# Side-chain swaps in a minibinder against a CAP domain-containing protein

The target is a CAP domain-containing protein from Solirubrobacterales, and the sequence used here may represent a single domain of it.

Target sequence: MPMHAPPPPPVAVAAQTRAETALVRQINRVRREHGLRAVRFTFRLHRAARRHSRDMLRRDQLTHGSSDGKSLSARLSSAGARRHYGEVLAWAPRGSGSGARTIVRMWLNSASHRAVLLDGSLRRVGVGRLYGAMGRSRGHAITADFSS

The binder is an 87-residue minibinder with both helices and strands.

Starting design: MTNEERAEKLAKLGALGDNIDNLTDEDWDEVFELLGELLGLPASVIEAIFEEASATFIPFPDGTLRIIMYDPDTDTEKEIDAPLKED

Computed backbone of the complex, before any changes:
């Protein structure tokens, strides 16, 4: 008589994937190292970041601009962003070994991205990391949106 | 709700969780409604919890819903087990 199958593991419903959580935690680790307060996960910013990552994959372009013509400020205001906001973007090709630490280091090595990550006026964050194609390669399009 | 209705809602929630990377805004509204029905709370309260914390909801077959909440200020997680709403 065959053994009873073990019960299936419970299915978790979480706003963020493990990879997105790792990005937020790494961002906050770096901010803490620089004497800054943590940015807090914000679901509306997360949904907006995922929508923008999906838009970048659809239009095959790493850009702050949107296919519908909305500006960054309009897009973030629609997601509940307050007076101060920022956005950083990345493309992480499949097989590049680019985890959260590597992505955040890339951002820190760019003056414009570094200025966003280390802006003390920012208090909220949402990241969207989506798999897809860009050009002839596959990988993850990553958007991190911030607000005060 | 009946046990059959509860099981159906848990199955729907599980299916949404399996597809978490691809959920639309409408799918997320369904997640909030399902969790609200299962917990006996308005969907708006569930949405507010997601807005205030990085929360993970784990439904178990025994009718328990585990809630894991992450606090970025302390870098800690807390677990709360809540019974699902009964008839």
């Amino acid at each position: 008589m065959p053994m009873h199958a073990p019960p299936p593991p419970p299915v978790a419903v979480a706003a963020q994937t493990r990879a997105e959580t790792a990005l937020v935690r790494q961002i906050n680790r770096v901010r803490r190292e620089h004497g800054l307060r943590a940015v807090r996960f914000t679901f509306r910013l997360h949904r907006a970041a995922r929508r923008h990552s999906r838009d970048m994959l659809r239009r095959d372009q790493l850009t702050h601009g949107s296919s519908d013509g909305k500006s960054l400020s309009a897009r973030l205001s629609s997601a509940g962003a307050r007076r101060h906001y920022g956005e950083v973007l990345a493309w992480a090709p499949r097989g590049s070994g680019s985890g959260a630490r590597t992505i955040v280091r890339m951002w820190l090595n760019s003056a414009s991205h570094r200025a966003v990550l280390l802006d003390g006026s920012l208090r909220r964050v949402g990241v969207g990391r989506l798999y897809g194609a860009m050009g002839r390669s596959r990988g993850h399009a990553i958007t991190a949106d911030f607000s005060s | 709700m009946t046990n059959e209705e509860r099981a159906e809602k848990l199955a729907k929630l599980g299916a949404l969780g399996d597809n978490i990377d691809n959920l639309t805004d409408e799918d997320w509204d369904e997640v909030f409604e399902l969790l609200g029905e299962l917990l006996g709370l308005p969907a708006s309260v569930i949405e507010a919890i997601f807005e205030e914390a990085s929360a993970t909801f784990i439904p178990f077959p025994d009718g328990t819903l585990r809630i894991i909440m992450y606090d970025p200020d302390t870098d800690t997680e807390k677990e709360i087990d809540a019974p699902l709403k009964e008839d």

The site on the target includes an N-terminal loop from P10 to T17, a helical surface from T21 to R32, and a loop from A38 to T42. It continues along a helix bearing F43, R44, R47, R50, R51 and R54, and reaches strand residues around L130. The surface thus combines nonpolar patches with many arginines.

All structures and changes in binding described here are computed predictions, not laboratory measurements. Each step makes one swap in the current lead, the best design up to that point, and is judged against it.

## Step 1: I58V

Binder I58, in the first strand, rests against target P10 and A12. With valine in its place, the design ranks level with the start, and the swap is set aside. V58 keeps only the contact with A12, suggesting that the extra reach of isoleucine adds little.

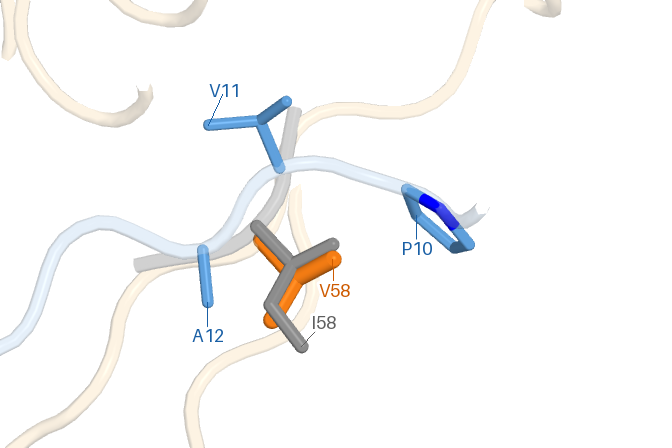
Binder swap I58V, with the old side chain in gray, the new one in orange, and target P10, V11 and A12 in blue. The close-ups each come from a single predicted structure, whose polar contacts are dashed; the text follows the consensus of the predictions, so the two can differ.

## Step 2: P72W

Tryptophan replaces binder P72, a loop residue lying against target R40. The ranking is essentially unchanged, so proline stays. W72 meets target V24 and F41 instead. Among other shifts, binder A55 gains a backbone hydrogen bond with target A15, while binder E77 loses its salt bridge to target R25. The gains and losses may cancel.

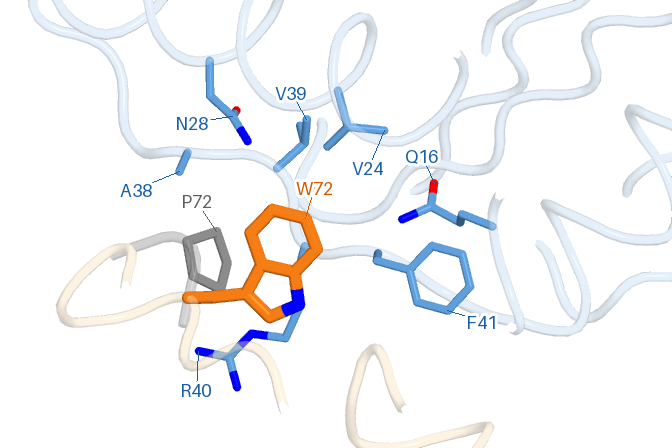
Binder swap P72W with target V24, R40, F41 and their neighbors.

## Step 3: N22D

Binder N22, a loop residue without a stable partner on the target, becomes aspartate. The variant scores on a par with the current lead and is not kept. D22 finds no lasting contact either, so negative charge alone seems insufficient here, even with target R54 nearby.

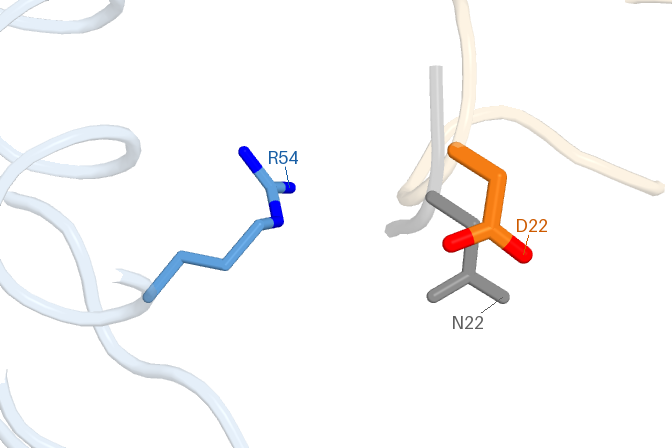
Binder swap N22D with target R54.

## Step 4: D21E

In the same loop, binder D21 forms a salt bridge with target R50. Lengthened to glutamate, it gives a design that scores far above the start and becomes the current lead. In place of that salt bridge, E21 lies against target L130 and makes a backbone-mediated hydrogen bond with target R54. The extra methylene probably lets it reach a nonpolar surface while keeping a charge suited to the surrounding arginines.

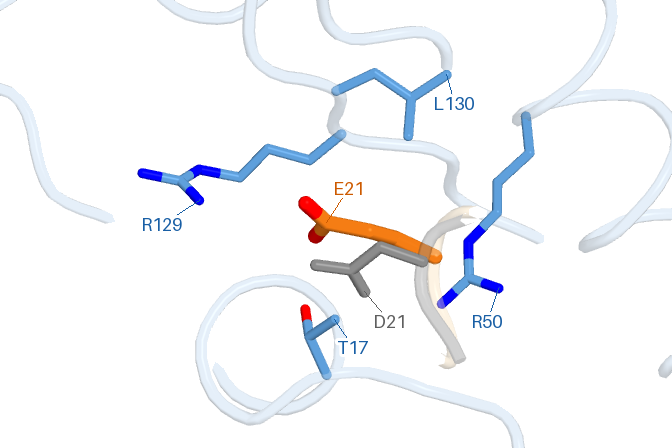
Binder swap D21E with target T17, R50, R129 and L130.

## Step 5: F32E

Binder F32, on the second helix, sits against the ring of target F43 and is swapped for glutamate. This design ranks far lower, and phenylalanine is retained. The complex cannot be modelled with confidence, so no new contacts can be described. A plausible cause is the replacement of a nonpolar ring with a charge that is costly to bury.

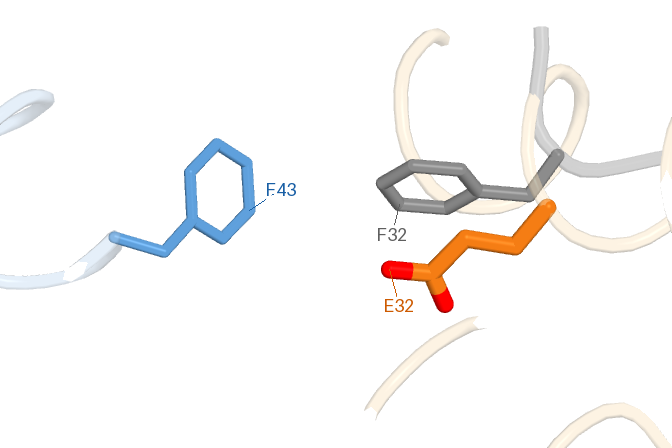
Binder swap F32E with target F43.

## Step 6: I20Q

Glutamine replaces binder I20, a loop residue that touches target T17 and hydrogen-bonds through its backbone to target R50. The two designs rank about equally, and isoleucine stays. Q20 preserves the R50 bond, contacts target A14 and hydrogen-bonds to its backbone, while binder W28 loses touch with target A15. The position may be tolerant because its link to R50 needs no particular side chain.

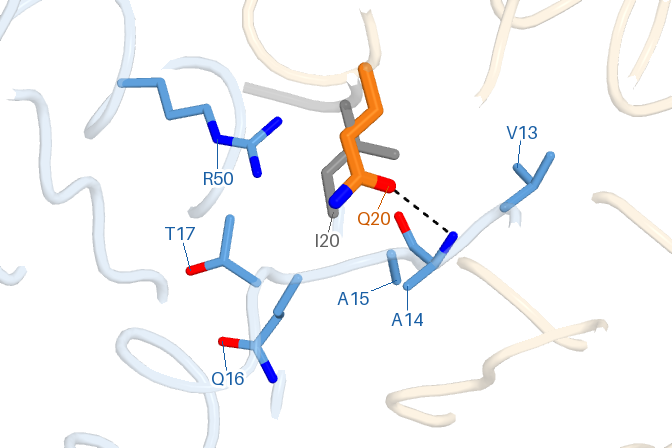
Binder swap I20Q with target V13 to T17 and R50.

## Step 7: D71H

Binder D71, in the second strand, only grazes target R40 in the current lead. With histidine here the design scores below the lead, and the swap is dropped. H71 has no stable target contact, binder P72 parts from target R40, and binder E77 loses target R25. Similar losses were tolerated in step 2, so the removal of negative charge near R40 may be the better explanation.

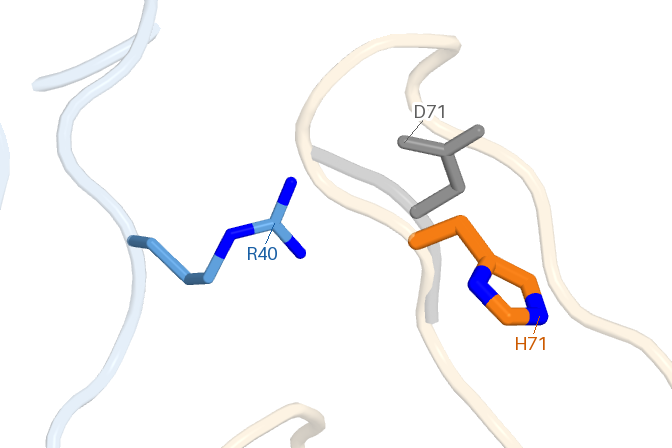
Binder swap D71H with target R40.

## Step 8: D18L

On the first helix, binder D18 makes marginal contact with target V11 and is changed to leucine. The ranking holds steady, leaving the current lead in place. L18 does not settle against the target, which suggests that a nonpolar side chain here is poorly placed to use V11.

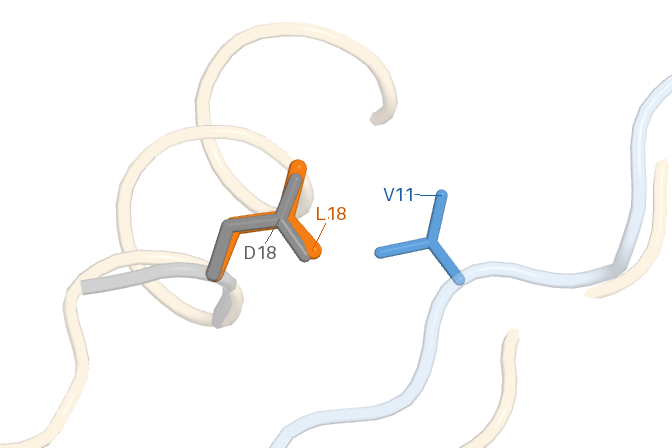
Binder swap D18L with target V11.

## Step 9: A53K

Lysine replaces binder A53, a loop residue that just brushes target F41. The variant ranks lower and is discarded. K53 is no better engaged with F41, while binder E51 loses contact with target F43 and binder S54 loses its hydrogen bond to target Q16. A long, positive side chain near target R40 may unsettle this stretch of the interface.

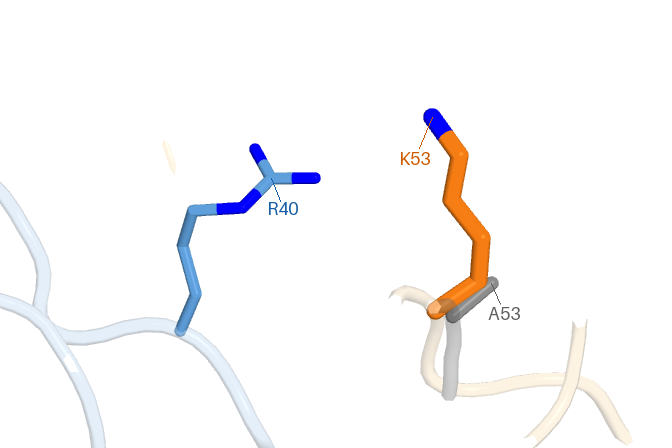
Binder swap A53K with target R40.

## Step 10: F32Y

Binder F32, the aromatic partner of target F43, gains a hydroxyl by becoming tyrosine. The result scores below the current lead, which keeps phenylalanine. Y32 makes only a glancing contact with F43. The hydroxyl probably disturbs the fit, although keeping a ring costs less than introducing glutamate did.

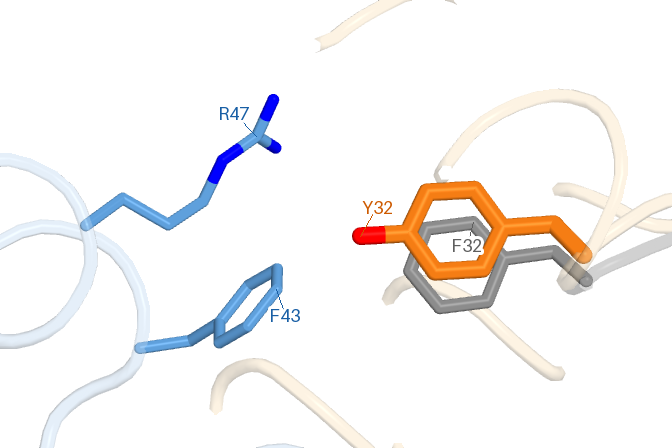
Binder swap F32Y with target F43 and R47.

## Step 11: S54E

Binder S54, in the loop before the first strand, hydrogen-bonds to target Q16. The design with glutamate here ranks far higher and takes over as the current lead, now carrying D21E and S54E. E54 forms a salt bridge with target R25 and leans on target F41. Glutamate appears to suit both neighbors, offering its methylenes to the ring and its carboxylate to an arginine beyond the reach of serine.

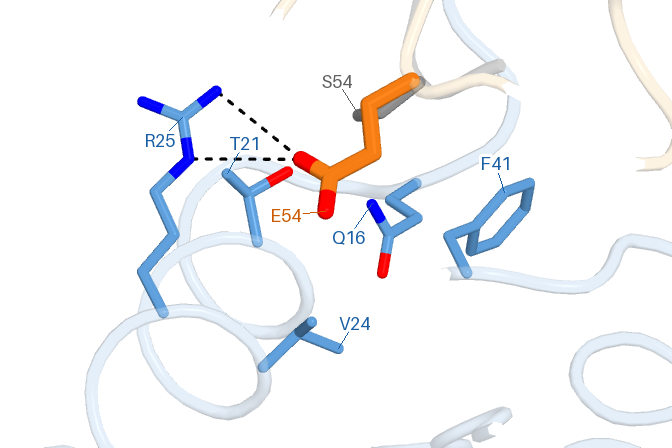
Binder swap S54E with target Q16, T21, V24, R25 and F41.

## Step 12: E54L

Leucine now replaces binder E54, the partner of target R25 and F41. This variant scores far below the current lead, so glutamate remains. L54 touches target Q16 and F41 but cannot form the salt bridge, and farther away binder E21 loses its bond to target R54. Since both serine and leucine fall well short of glutamate, the charge pairing probably matters more than the contact with F41.

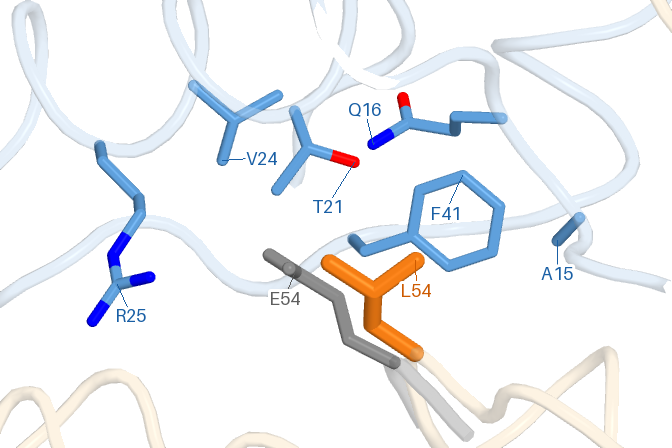
Binder swap E54L with target Q16, R25, F41 and nearby residues.

## Step 13: F32Q

Binder F32, still set against target F43, is swapped for neutral, polar glutamine. The design ranks far lower and is not carried forward. Q32 scarcely reaches F43, and the losses spread: binder E21, F50 and E54 lose contacts with target R54, A14 and F41, respectively. Charge alone therefore seems unlikely to explain step 5. All three replacements point to a need for a nonpolar ring, which may help seat the whole binder.

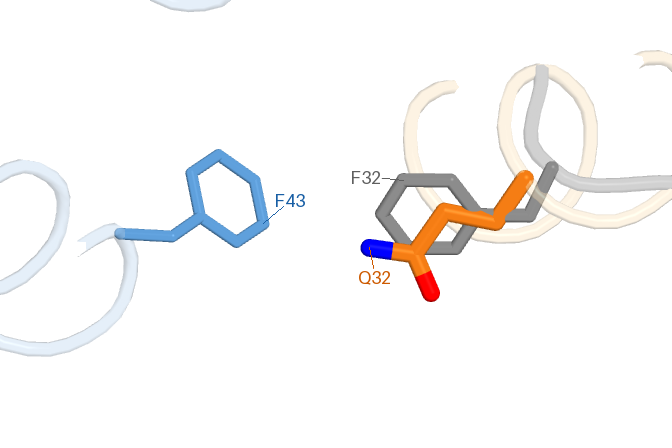
Binder swap F32Q with target F43.

## Step 14: I58V

Valine again replaces binder I58, which contacts target P10 and A12, this time alongside E21 and E54. The variant scores about level with the current lead, and isoleucine is kept. V58 only skims A12, but binder P59 picks up the contact with P10, perhaps compensating for the shorter side chain.

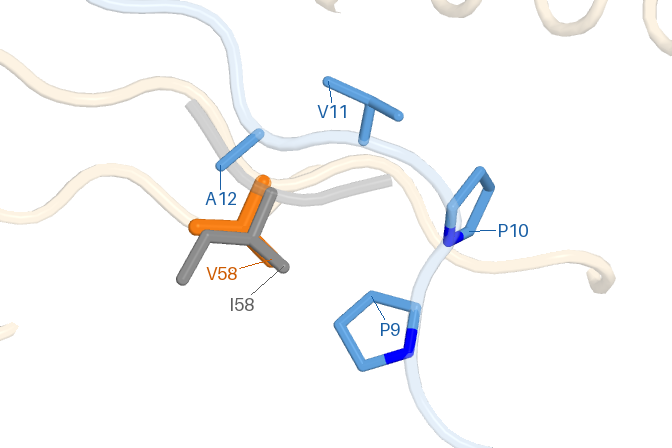
Binder swap I58V with target P9, P10, V11 and A12.

## Step 15: D73L

Binder D73, in the loop between the second and third strands, forms a salt bridge with target R40. Changing it to leucine gives a design that ranks lower, so aspartate stays. L73 makes only faint contact with target A38, and binder P72 loses its own contact there. The likely cost is a lost charge pair with little nonpolar packing in return.

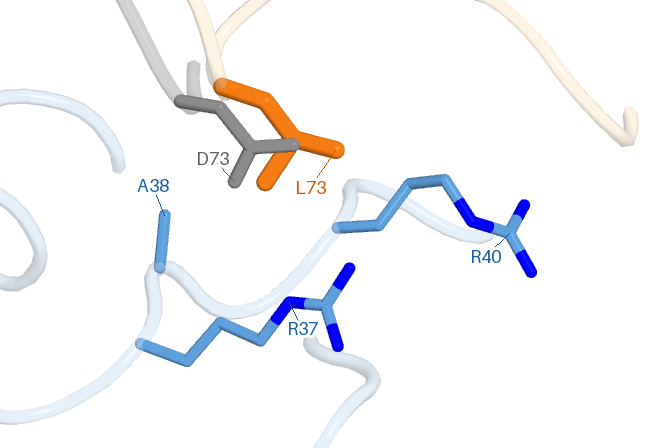
Binder swap D73L with target R37, A38 and R40.

## Step 16: G17M

Methionine replaces binder G17, which lies on the first helix at the edge of contact with target V11, A12 and V13. The design scores above the current lead and succeeds it. M17 rests on V13, which binder L35 and F50 now also touch, and binder N22 gains a hydrogen bond to target R54. Methionine probably fills space left by glycine and completes a nonpolar cluster around V13. It may also steady the helix.

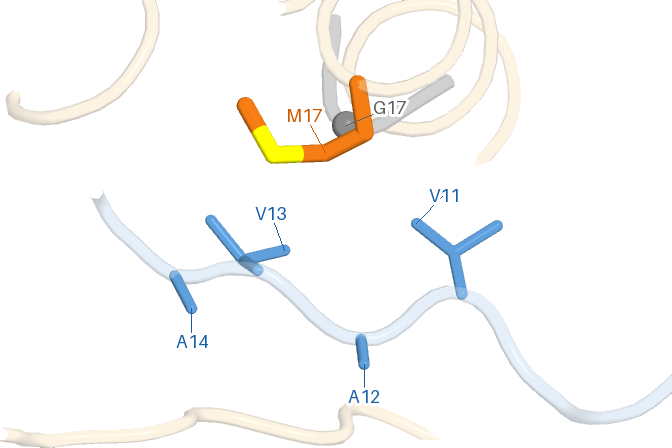
Binder swap G17M with target V11, A12, V13 and A14.

## Step 17: E51G

Binder E51, on the third helix, shares a backbone-to-backbone hydrogen bond with target F43, touches target R44 and hydrogen-bonds to the R44 backbone. Reducing it to glycine leaves the ranking much the same, and the swap is not adopted. G51 retains only the bond with F43, implying that the side-chain contacts with R44 contribute little overall.

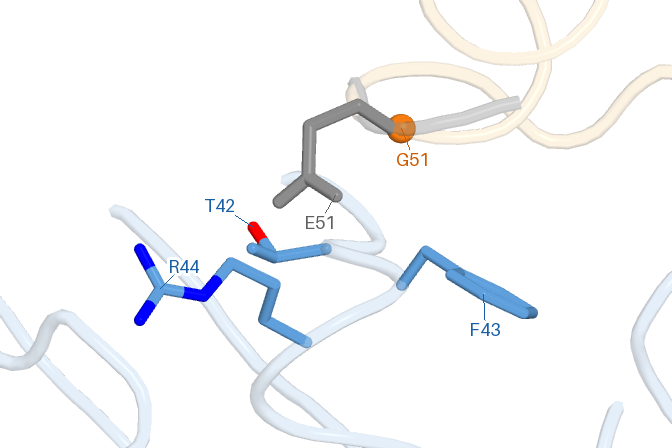
Binder swap E51G with target T42, F43 and R44.

## G17M, D21E and S54E together

The highest-ranked design is the one from step 16, which combines G17M, D21E and S54E. It scores far above the start, and its interface is predicted with confidence.

Final design: MTNEERAEKLAKLGALMDNIENLTDEDWDEVFELLGELLGLPASVIEAIFEEAEATFIPFPDGTLRIIMYDPDTDTEKEIDAPLKED

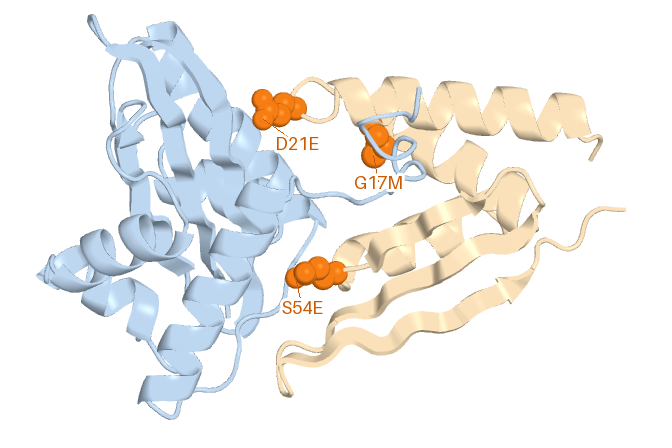
The whole final complex, with the target in pale blue, the binder in pale orange, and the changed binder side chains M17, E21 and E54 as orange spheres.

## What the target wants from a binder

The predictions favor nonpolar contact at two places. Target F43 is best met by phenylalanine at binder position 32, with binder W28 alongside. Target V13 is better served by methionine than by glycine at position 17, in a cluster with binder L13, L35 and F50, while binder F57 pairs with the V13 backbone.

Around these patches, the predictions favor acidic side chains of suitable length and placement. Glutamate at binder position 54 reaches target R25, glutamate at 21 reaches target L130, and aspartates at 71 and 73 lie by target R40. An added acid at position 22 brings no clear benefit, and positions 18, 20, 51, 58 and 72 tolerate the swaps tried without improving.

The changes expected to weaken binding are polar or charged groups at binder position 32, loss of the acids at 54, 71 or 73, and lysine at 53. Overall, the modelled interface favors a binder that covers target V13 and F43 with nonpolar side chains and places its carboxylates within reach of the neighboring arginines.